Engineer: The target is the metal ABC transporter solute-binding protein, Zn/Mn family, from Limnospira indica.

Target sequence: MWLDPKRAIQQVENIRDGLIATDPEGAEKYTANAAAFIEKLRELDAEITQKLAPFAGQTFVVFHDFAPYFAERYNLISQSFVGIPEQNPSPQDVQRVMNTVAESGLQTILTEPQVDQDMFSTIARDMGIRVGVFNPMETGGPEAIEPEYYLRVMRQNAQNVLDALGGQTQSWLPLSTPKSVAVIPQPVGLRF

Starting minibinder: ETVRVRNVRELRRWLAERSAENPALAGLVFAVYTIDGEDADREVPFIARLDDEGDPPALFISRR

Predicted starting complex, target first:
């Protein structure tokens, strides 16, 4: 649902403004809490933008059609095999998935955490393609109310999409000169 | 769907109950909890309207 951090920011701003309008005595709290979370959402958005920019225009495949907002935000194309709320693909859906992969040249499909992966593992083996996970965060629970959970899942989703689209981004550059010092950002005044 | 609540705590409870039946609402529950924080709820009646048929779902908060 909140698979586009920019849309998430809009919802935070709307709720902030609504709460301030109805409860002006809480305005300082609502403003501060919203600002802190919006900053985290902006950092997340910038991180995902940087990771996925090299793959602009490429296609990834998901199980349900949750991903269009994520794909649109990061200049990707998403395809899905079933629409919401369909839970189980039919044999015809499976055949259509296999035909779609063959016709499009797609190398990876992304399932959801709770979908039975035996079928998709078999498809992947038979077609020489990969199966990864895209968690649309459609399961509510106590952990879903913490900012760190959303940010962690979104970072993992971005990494899984990155892995699906091209895989390796770091295997090509052995350094041929002596590496004297890598400039590594360090926390000011603190080392482990 | 519309609800009249006396404070943000009642809004959070109402949203949490609905998100158990509709997982698409998890983001809105999360936003309200984050913006309200851990503070005590002031008695400030308001109306919340949930559009749970939209994509994405939306929450509108108003005095009436």
């Amino acid at each position: 649902m909140w698979l586009d951090p920019k849309r998430a920011i809009q919802q935070v701003e709307n709720i902030r403004d609504g709460l301030i309008a109805t409860d002006p005595e809480g305005a300082e709290k609502y403003t501060a809490n919203a600002a802190a979370f919006i900053e985290k959402l902006r950092e997340l958005d910038a991180e995902i933008t940087q990771k996925l920019a090299p793959f602009a225009g490429q296609t990834f495949v998901v199980f349900h059609d949750f991903a269009p907002y994520f794909a649109e935000r990061y200049n990707l194309i998403s395809q899905s095999f079933v629409g919401i709320p369909e839970q189980n693909p039919s044999p015809q859906d499976v055949q259509r998935v296999m035909n779609t992969v063959a016709e499009s040249g797609l190398q990876t499909i992304l399932t959801e955490p709770q979908v039975d992966q035996d079928m998709f593992s078999t498809i992947a083996r038979d077609m020489g393609i990969r199966v990864g996970v895209f968690n649309p965060m459609e399961t509510g629970g106590p952990e879903a109310i913490e900012p760190e959970y959303y940010l962690r899942v979104m970072r993992q989703n971005a990494q899984n999409v990155l892995d699906a689209l091209g895989g390796q981004t770091q295997s090509w550059l052995p350094l041929s000169t002596p590496k004297s010092v890598a400039v590594i950002p360090q926390p000011v005044g603190l080392r482990f | 769907e519309t609800v009249r609540v006396r404070n943000v705590r009642e809004l959070r409870r109402w949203l949490a109950e609905r998100s158990a039946e509709n997982p698409a609402l998890a983001g809105l529950v999360f936003a309200v909890y984050t913006i309200d924080g851990e503070d005590a709820d002031r008695e400030v009646p308001f109306i919340a309207r949930l559009d749970d048929e939209g994509d994405p779902p939306a929450l509108f908060i108003s005095r009436r």

All structures and changes in binding discussed here are computed predictions, not measurements.

The first trial is N22R in the binder. What happens?

Analyst: Predicted binding is essentially unchanged. Position 22 sits in a loop, and neither asparagine nor the longer, positively charged arginine keeps a steady contact with the target. The starting design remains the parent, the design each new trial is built on and compared with.

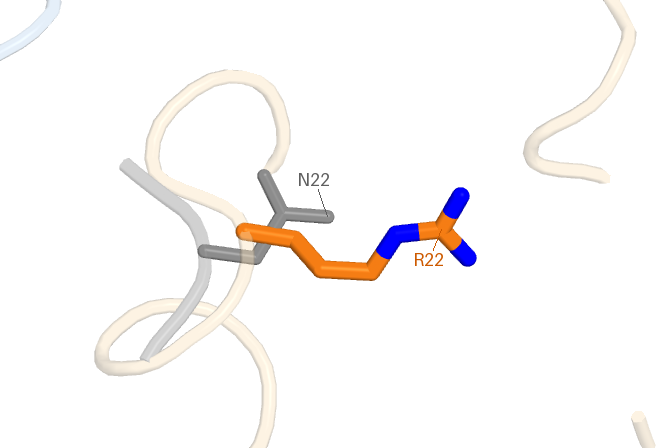
N22R, with the old side chain gray and the new one orange; target residues, blue in these close-ups, are too distant to appear here. Here and below, any dashes link polar atoms that lie close in one sampled model; only those that persist from model to model count as bonds in the text.

Engineer: What about T34R?

Analyst: It comes out level in the prediction. In this loop, threonine rests against target F37, while arginine reaches target P147 as well. Meanwhile, binder F30 gives up those same residues and picks up target Y149. Contacts seem to be traded without net benefit, and the parent stays.

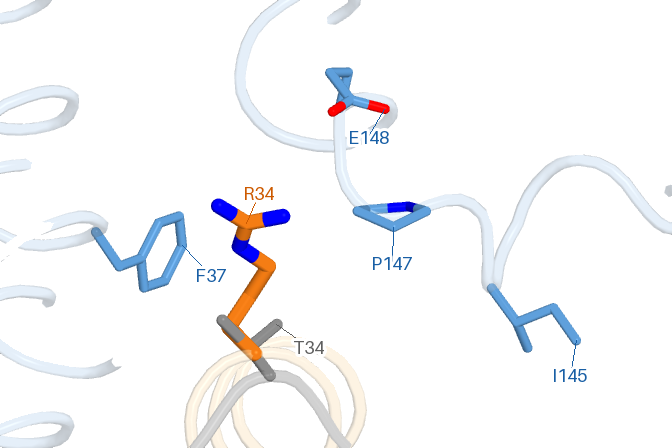
T34R with target F37, I145, P147 and E148.

Engineer: And V8E, F46Y, D55E and R63T together?

Analyst: That is a large predicted loss, and the variant has no reliable placement on the target. In the parent, binder V8 only grazes the target, F46 lies against target T22, and D55 hydrogen-bonds to target Y69. Binder R63 also rests on T22 and hydrogen-bonds to the backbone of target A21, which a short threonine might not reach. Still, no single substitution can be blamed.

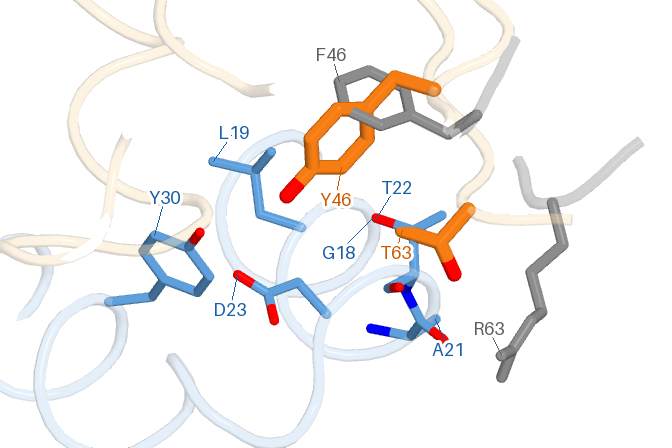
R63T and F46Y, with the variant laid onto the parent's pose, near target G18, L19, A21, T22, D23 and Y30.

Engineer: How does L28Y do?

Analyst: The modelled interaction gets much weaker. Leucine, in the binder's second helix, only brushes target W2, Q11 and I15. Tyrosine presses against Q11 and I15, but binder P57 loses its backbone hydrogen bond to Q11. The larger ring may gain its contacts at the expense of the fit nearby.

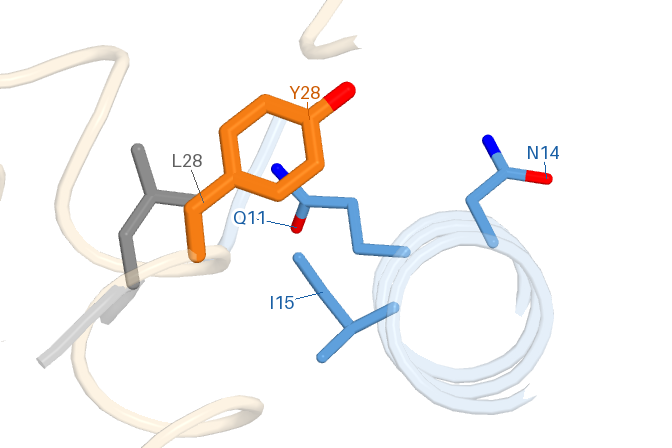
L28Y with target Q11, N14 and I15.

Engineer: What does V44H do?

Analyst: It falls far behind in the prediction. The binder's valine, in a loop, sits against target D23, and with histidine no convincing complex emerges. A compact, branched side chain may fit here better than a polar ring, though that small contact hardly explains so large an effect.

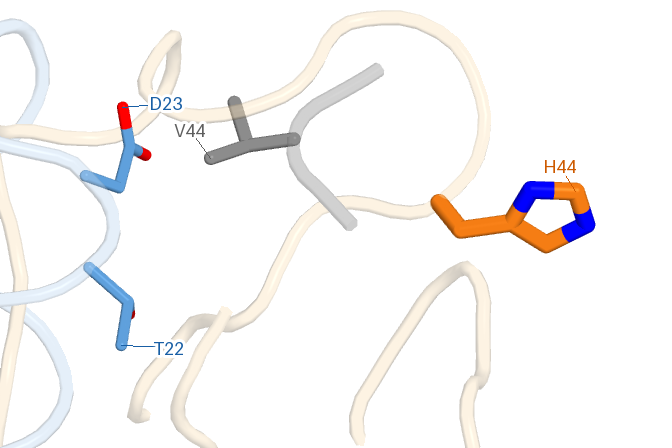
V44H, with the variant laid onto the parent's pose, beside target T22 and D23.

Engineer: Next is A24D with I35E, A58L and I61V.

Analyst: This variant is expected to be a weaker binder. The parent's I35 nestles among target V12, I15, R16, L19, Y30 and A34. Glutamate instead forms a salt bridge with target K29, and the binder shifts. Binder D24 now meets target Y150, while L58 has no steady contact. Binder V61 keeps target L19, loses G18 and makes a backbone hydrogen bond to T22. Replacing isoleucine with a charge at a largely hydrophobic patch is a plausible cost, but it isn't tested alone.

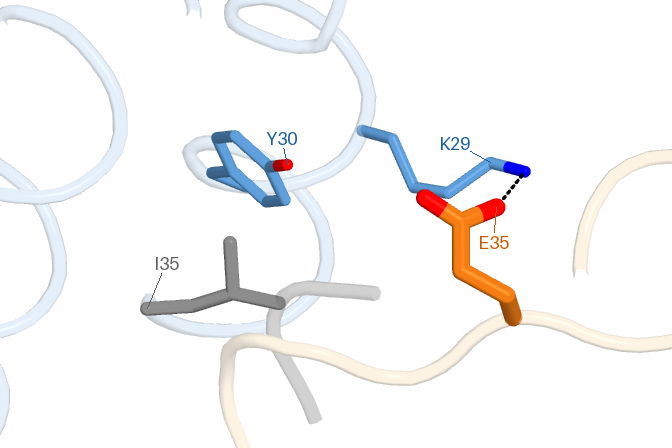
I35E, with the old binder laid onto the new pose, near target K29 and Y30.

Engineer: What about G27L?

Analyst: The prediction shows no real change. Glycine, in the second helix, scarcely reaches target W2, whereas leucine lies against target W2, A8 and Y150. That hydrophobic contact looks favorable, so the contacts don't explain the flat result. The parent keeps its glycine.

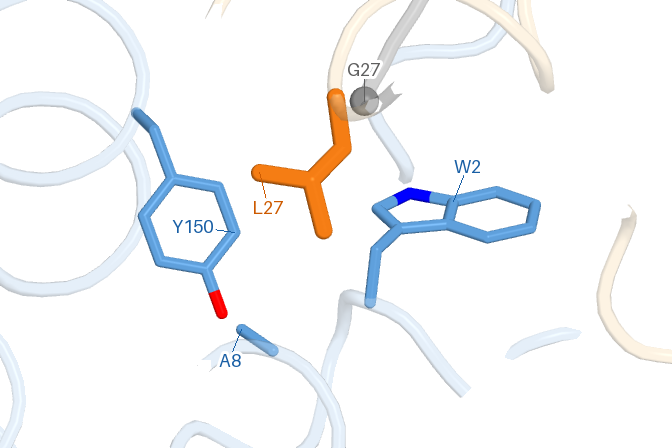
G27L with target W2, A8 and Y150.

Engineer: And A31Y, in the same helix?

Analyst: It brings a large predicted loss. Alanine sits against target W2, while tyrosine contacts target A8, Q11, V12 and F37. The binder shifts, and its R42 no longer rests on target E25. The ring probably needs more room than this helix face offers.

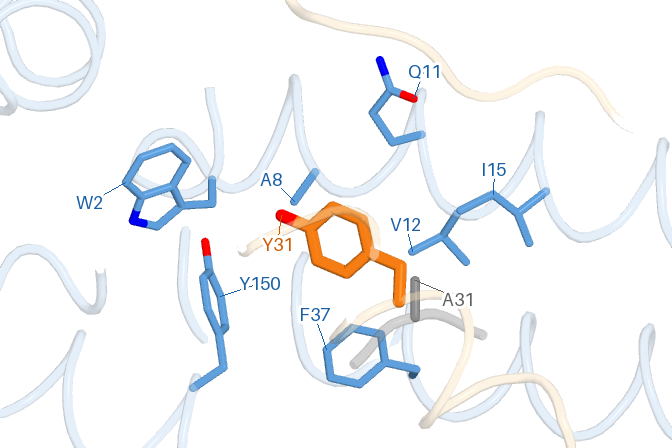
A31Y with target W2, A8, Q11, V12, I15, F37 and Y150.

Engineer: What happens with A31G, D36N, F46H and S62E?

Analyst: The modelled interaction weakens sharply. Binder G31 only grazes the W2 that alanine packed against on the target. Neutral N36 loses both the salt bridge and the backbone hydrogen bond that aspartate made with target K29. Binder H46 still lies on target T22, and E62, like serine, hardly reaches it. The lost charge pair and a more flexible helix could both contribute, but their effects can't be separated.

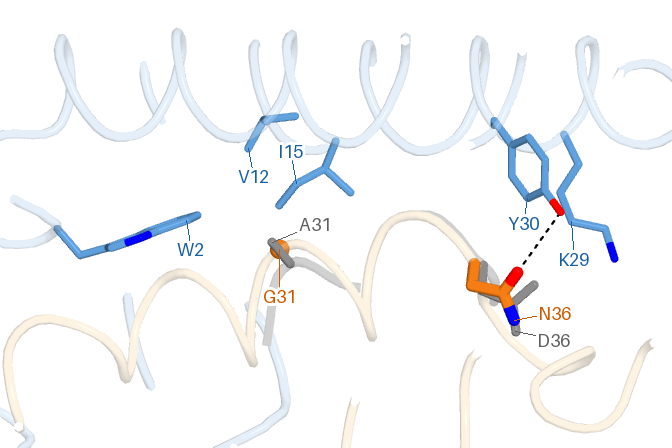
D36N and A31G with target W2, V12, I15, K29 and Y30.

Engineer: How about P23G, G27L, F30E and S62A?

Analyst: That combination is a predicted gain and becomes the parent. The binder settles into a different position. Proline 23 lay against target E138, while glycine just brushes target M137. Binder L27 now packs among target I145, E146, Y149 and Y150, overlapping the patch that binder F30 covered, and E30 retains only target P147. Position 62 remains marginal.

Elsewhere, binder A20 gains target E138, E21 gains target F66 and A24 gains target W2, while binder I35 leaves target V12 and I15. Since G27L alone was neutral, any benefit from leucine appears to depend on the accompanying substitutions.

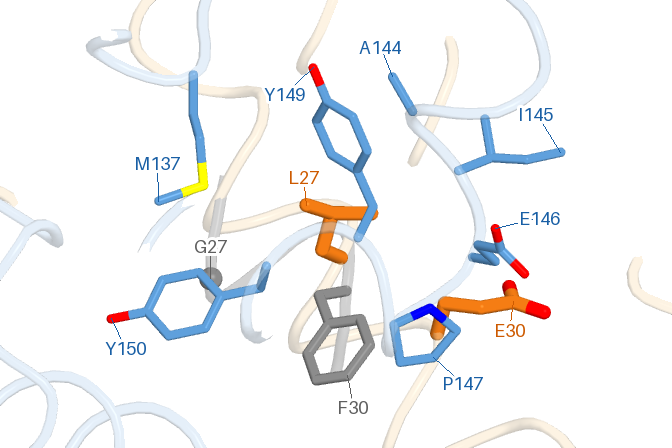
F30E and G27L, with the old binder laid onto the new pose, among target M137, A144, I145, E146, P147, Y149 and Y150.

Engineer: What does A20E do on that parent?

Analyst: It comes out ahead in the prediction and is carried forward. Like alanine, the glutamate in this loop rests on target E138 and makes a backbone-to-backbone hydrogen bond with target T139. It also puts a negative charge near E138, which would normally be unfavorable, so the local contacts don't explain the gain. Adjustments elsewhere may matter: binder L28 picks up target Y150 and binder P57 picks up target M1 and Y69, although binder D55 and P56 stop packing on Y69.

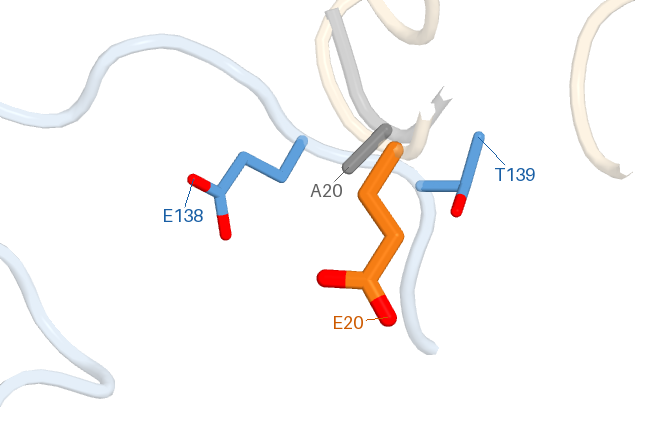
A20E with target E138 and T139.

Engineer: Then E21A, L25Y, L27G and I47R?

Analyst: The predicted loss is large, with no dependable binding position. In the parent, binder E21 lies against target F66 and I84, L25 against target W2 and Q11, and L27 against target A144, I145, E146 and Y150. Binder I47 has no steady contact. Alanine and glycine remove packing surface and tyrosine adds bulk, so several causes are possible. The parent is kept.

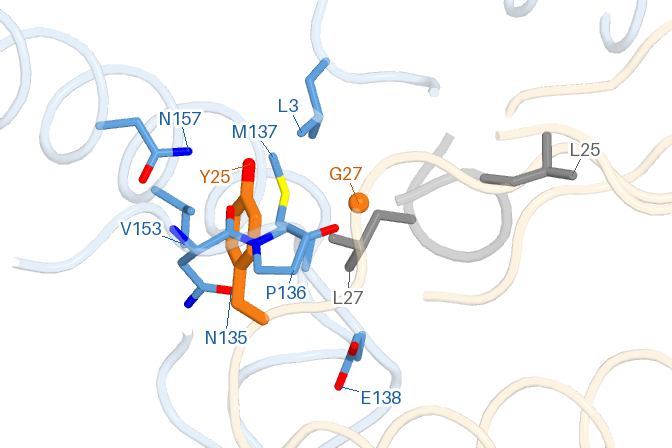
L27G and L25Y, with the variant laid onto the parent's pose, near target L3, N135, P136, M137, E138, V153 and N157.

Engineer: And E21Y, V32W, P56W and L59Q?

Analyst: This is expected to be a much weaker binder, and it too lacks a reliable placement. Besides replacing E21 beside target F66 and I84, it changes binder P56, which rests on target R7, and binder L59, whose backbone hydrogen-bonds to target Q11. In the parent, binder V32 fills the patch of target V12, I15, R16, L19 and Y30, where I35 originally sat. Tryptophan could well crowd that site, though its effect isn't isolated.

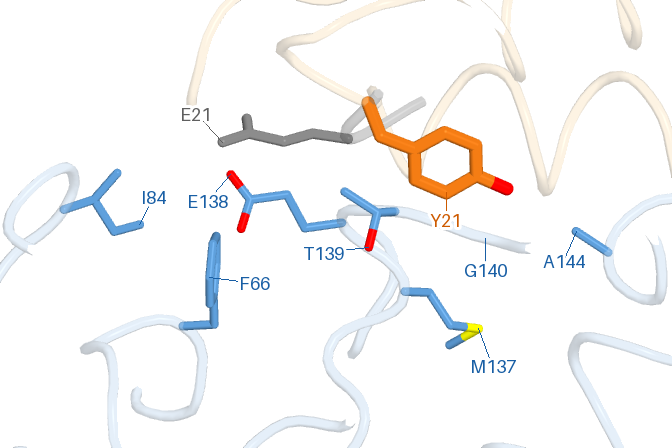
E21Y with target F66, I84, M137, E138, T139, G140 and A144.

Engineer: What about G23P, restoring the starting residue?

Analyst: The modelled interaction gets weaker, so glycine stays. Proline packs against target M137, E138 and T139, which glycine only skims. But the binder shifts, with its E20 leaving target E138 and its E21 leaving target I84. In this parent, glycine's small size or flexibility seems to let the preceding loop sit better.

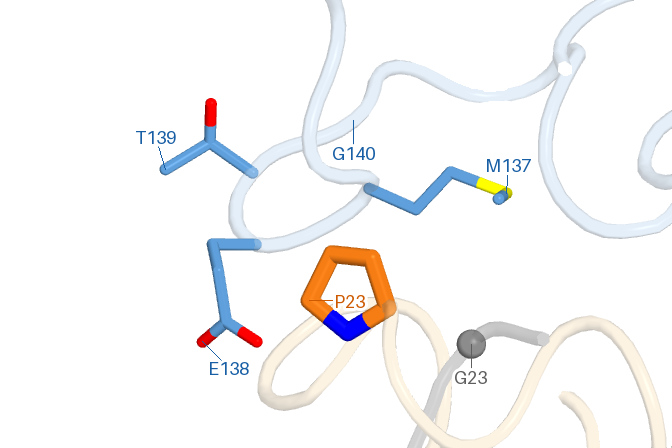
G23P with target M137, E138, T139 and G140.

Engineer: And N22R on the current parent?

Analyst: This time it is a large predicted loss, and the parent stands. Asparagine now lightly touches target W2 and T139, while arginine has no steady contact. Binder E20's charge moves away from target E138, and binder V32 loses target V12. These changes don't readily explain the size of the loss. Arginine was tolerated in the starting design, so it may be disruptive only once this loop lies against the target.

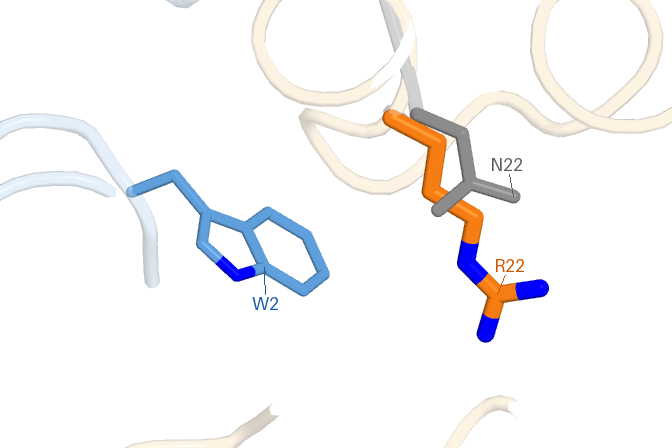
N22R beside target W2.

Engineer: Which design is best overall?

Analyst: The one carrying A20E, P23G, G27L, F30E and S62A. It is expected to be a much stronger binder than the start, and its interface is predicted with confidence.

Final sequence: ETVRVRNVRELRRWLAERSEENGALALLVEAVYTIDGEDADREVPFIARLDDEGDPPALFIARR

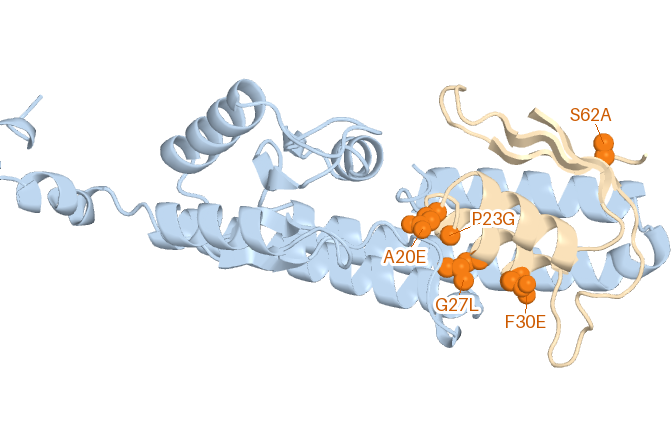
The whole final complex, with the target pale blue, the binder pale orange and the side chains that differ from the start as orange spheres.

Engineer: So what does this target want from a binder?

Analyst: The predictions favor a helix presenting small and medium hydrophobic side chains. Binder A24 and L25 meet target W2, L27 and L28 meet target Y150, A31 meets target F37 and P147, and V32 fills the patch around target V12, I15 and L19. Just before that, they favor glutamate at binder position 20, asparagine over arginine at 22 and glycine over proline at 23, with backbone hydrogen bonds from binder E20 to target T139 and from binder A24 to target M137.

Around this core, binder F46 and I61 offer hydrophobic surface to target T22 and L19 respectively. Binder E38 pairs with target K29, R42 with target D23, and D55 hydrogen-bonds to target Y69. These roles come from the modelled structure rather than from single substitutions.

The predictions argue against tyrosine at binder positions 28 and 31 and histidine at 44, each tested on the starting design. They also warn against adding bulk simply to make more contacts, since a side chain that touches more of the target can displace the binder around it.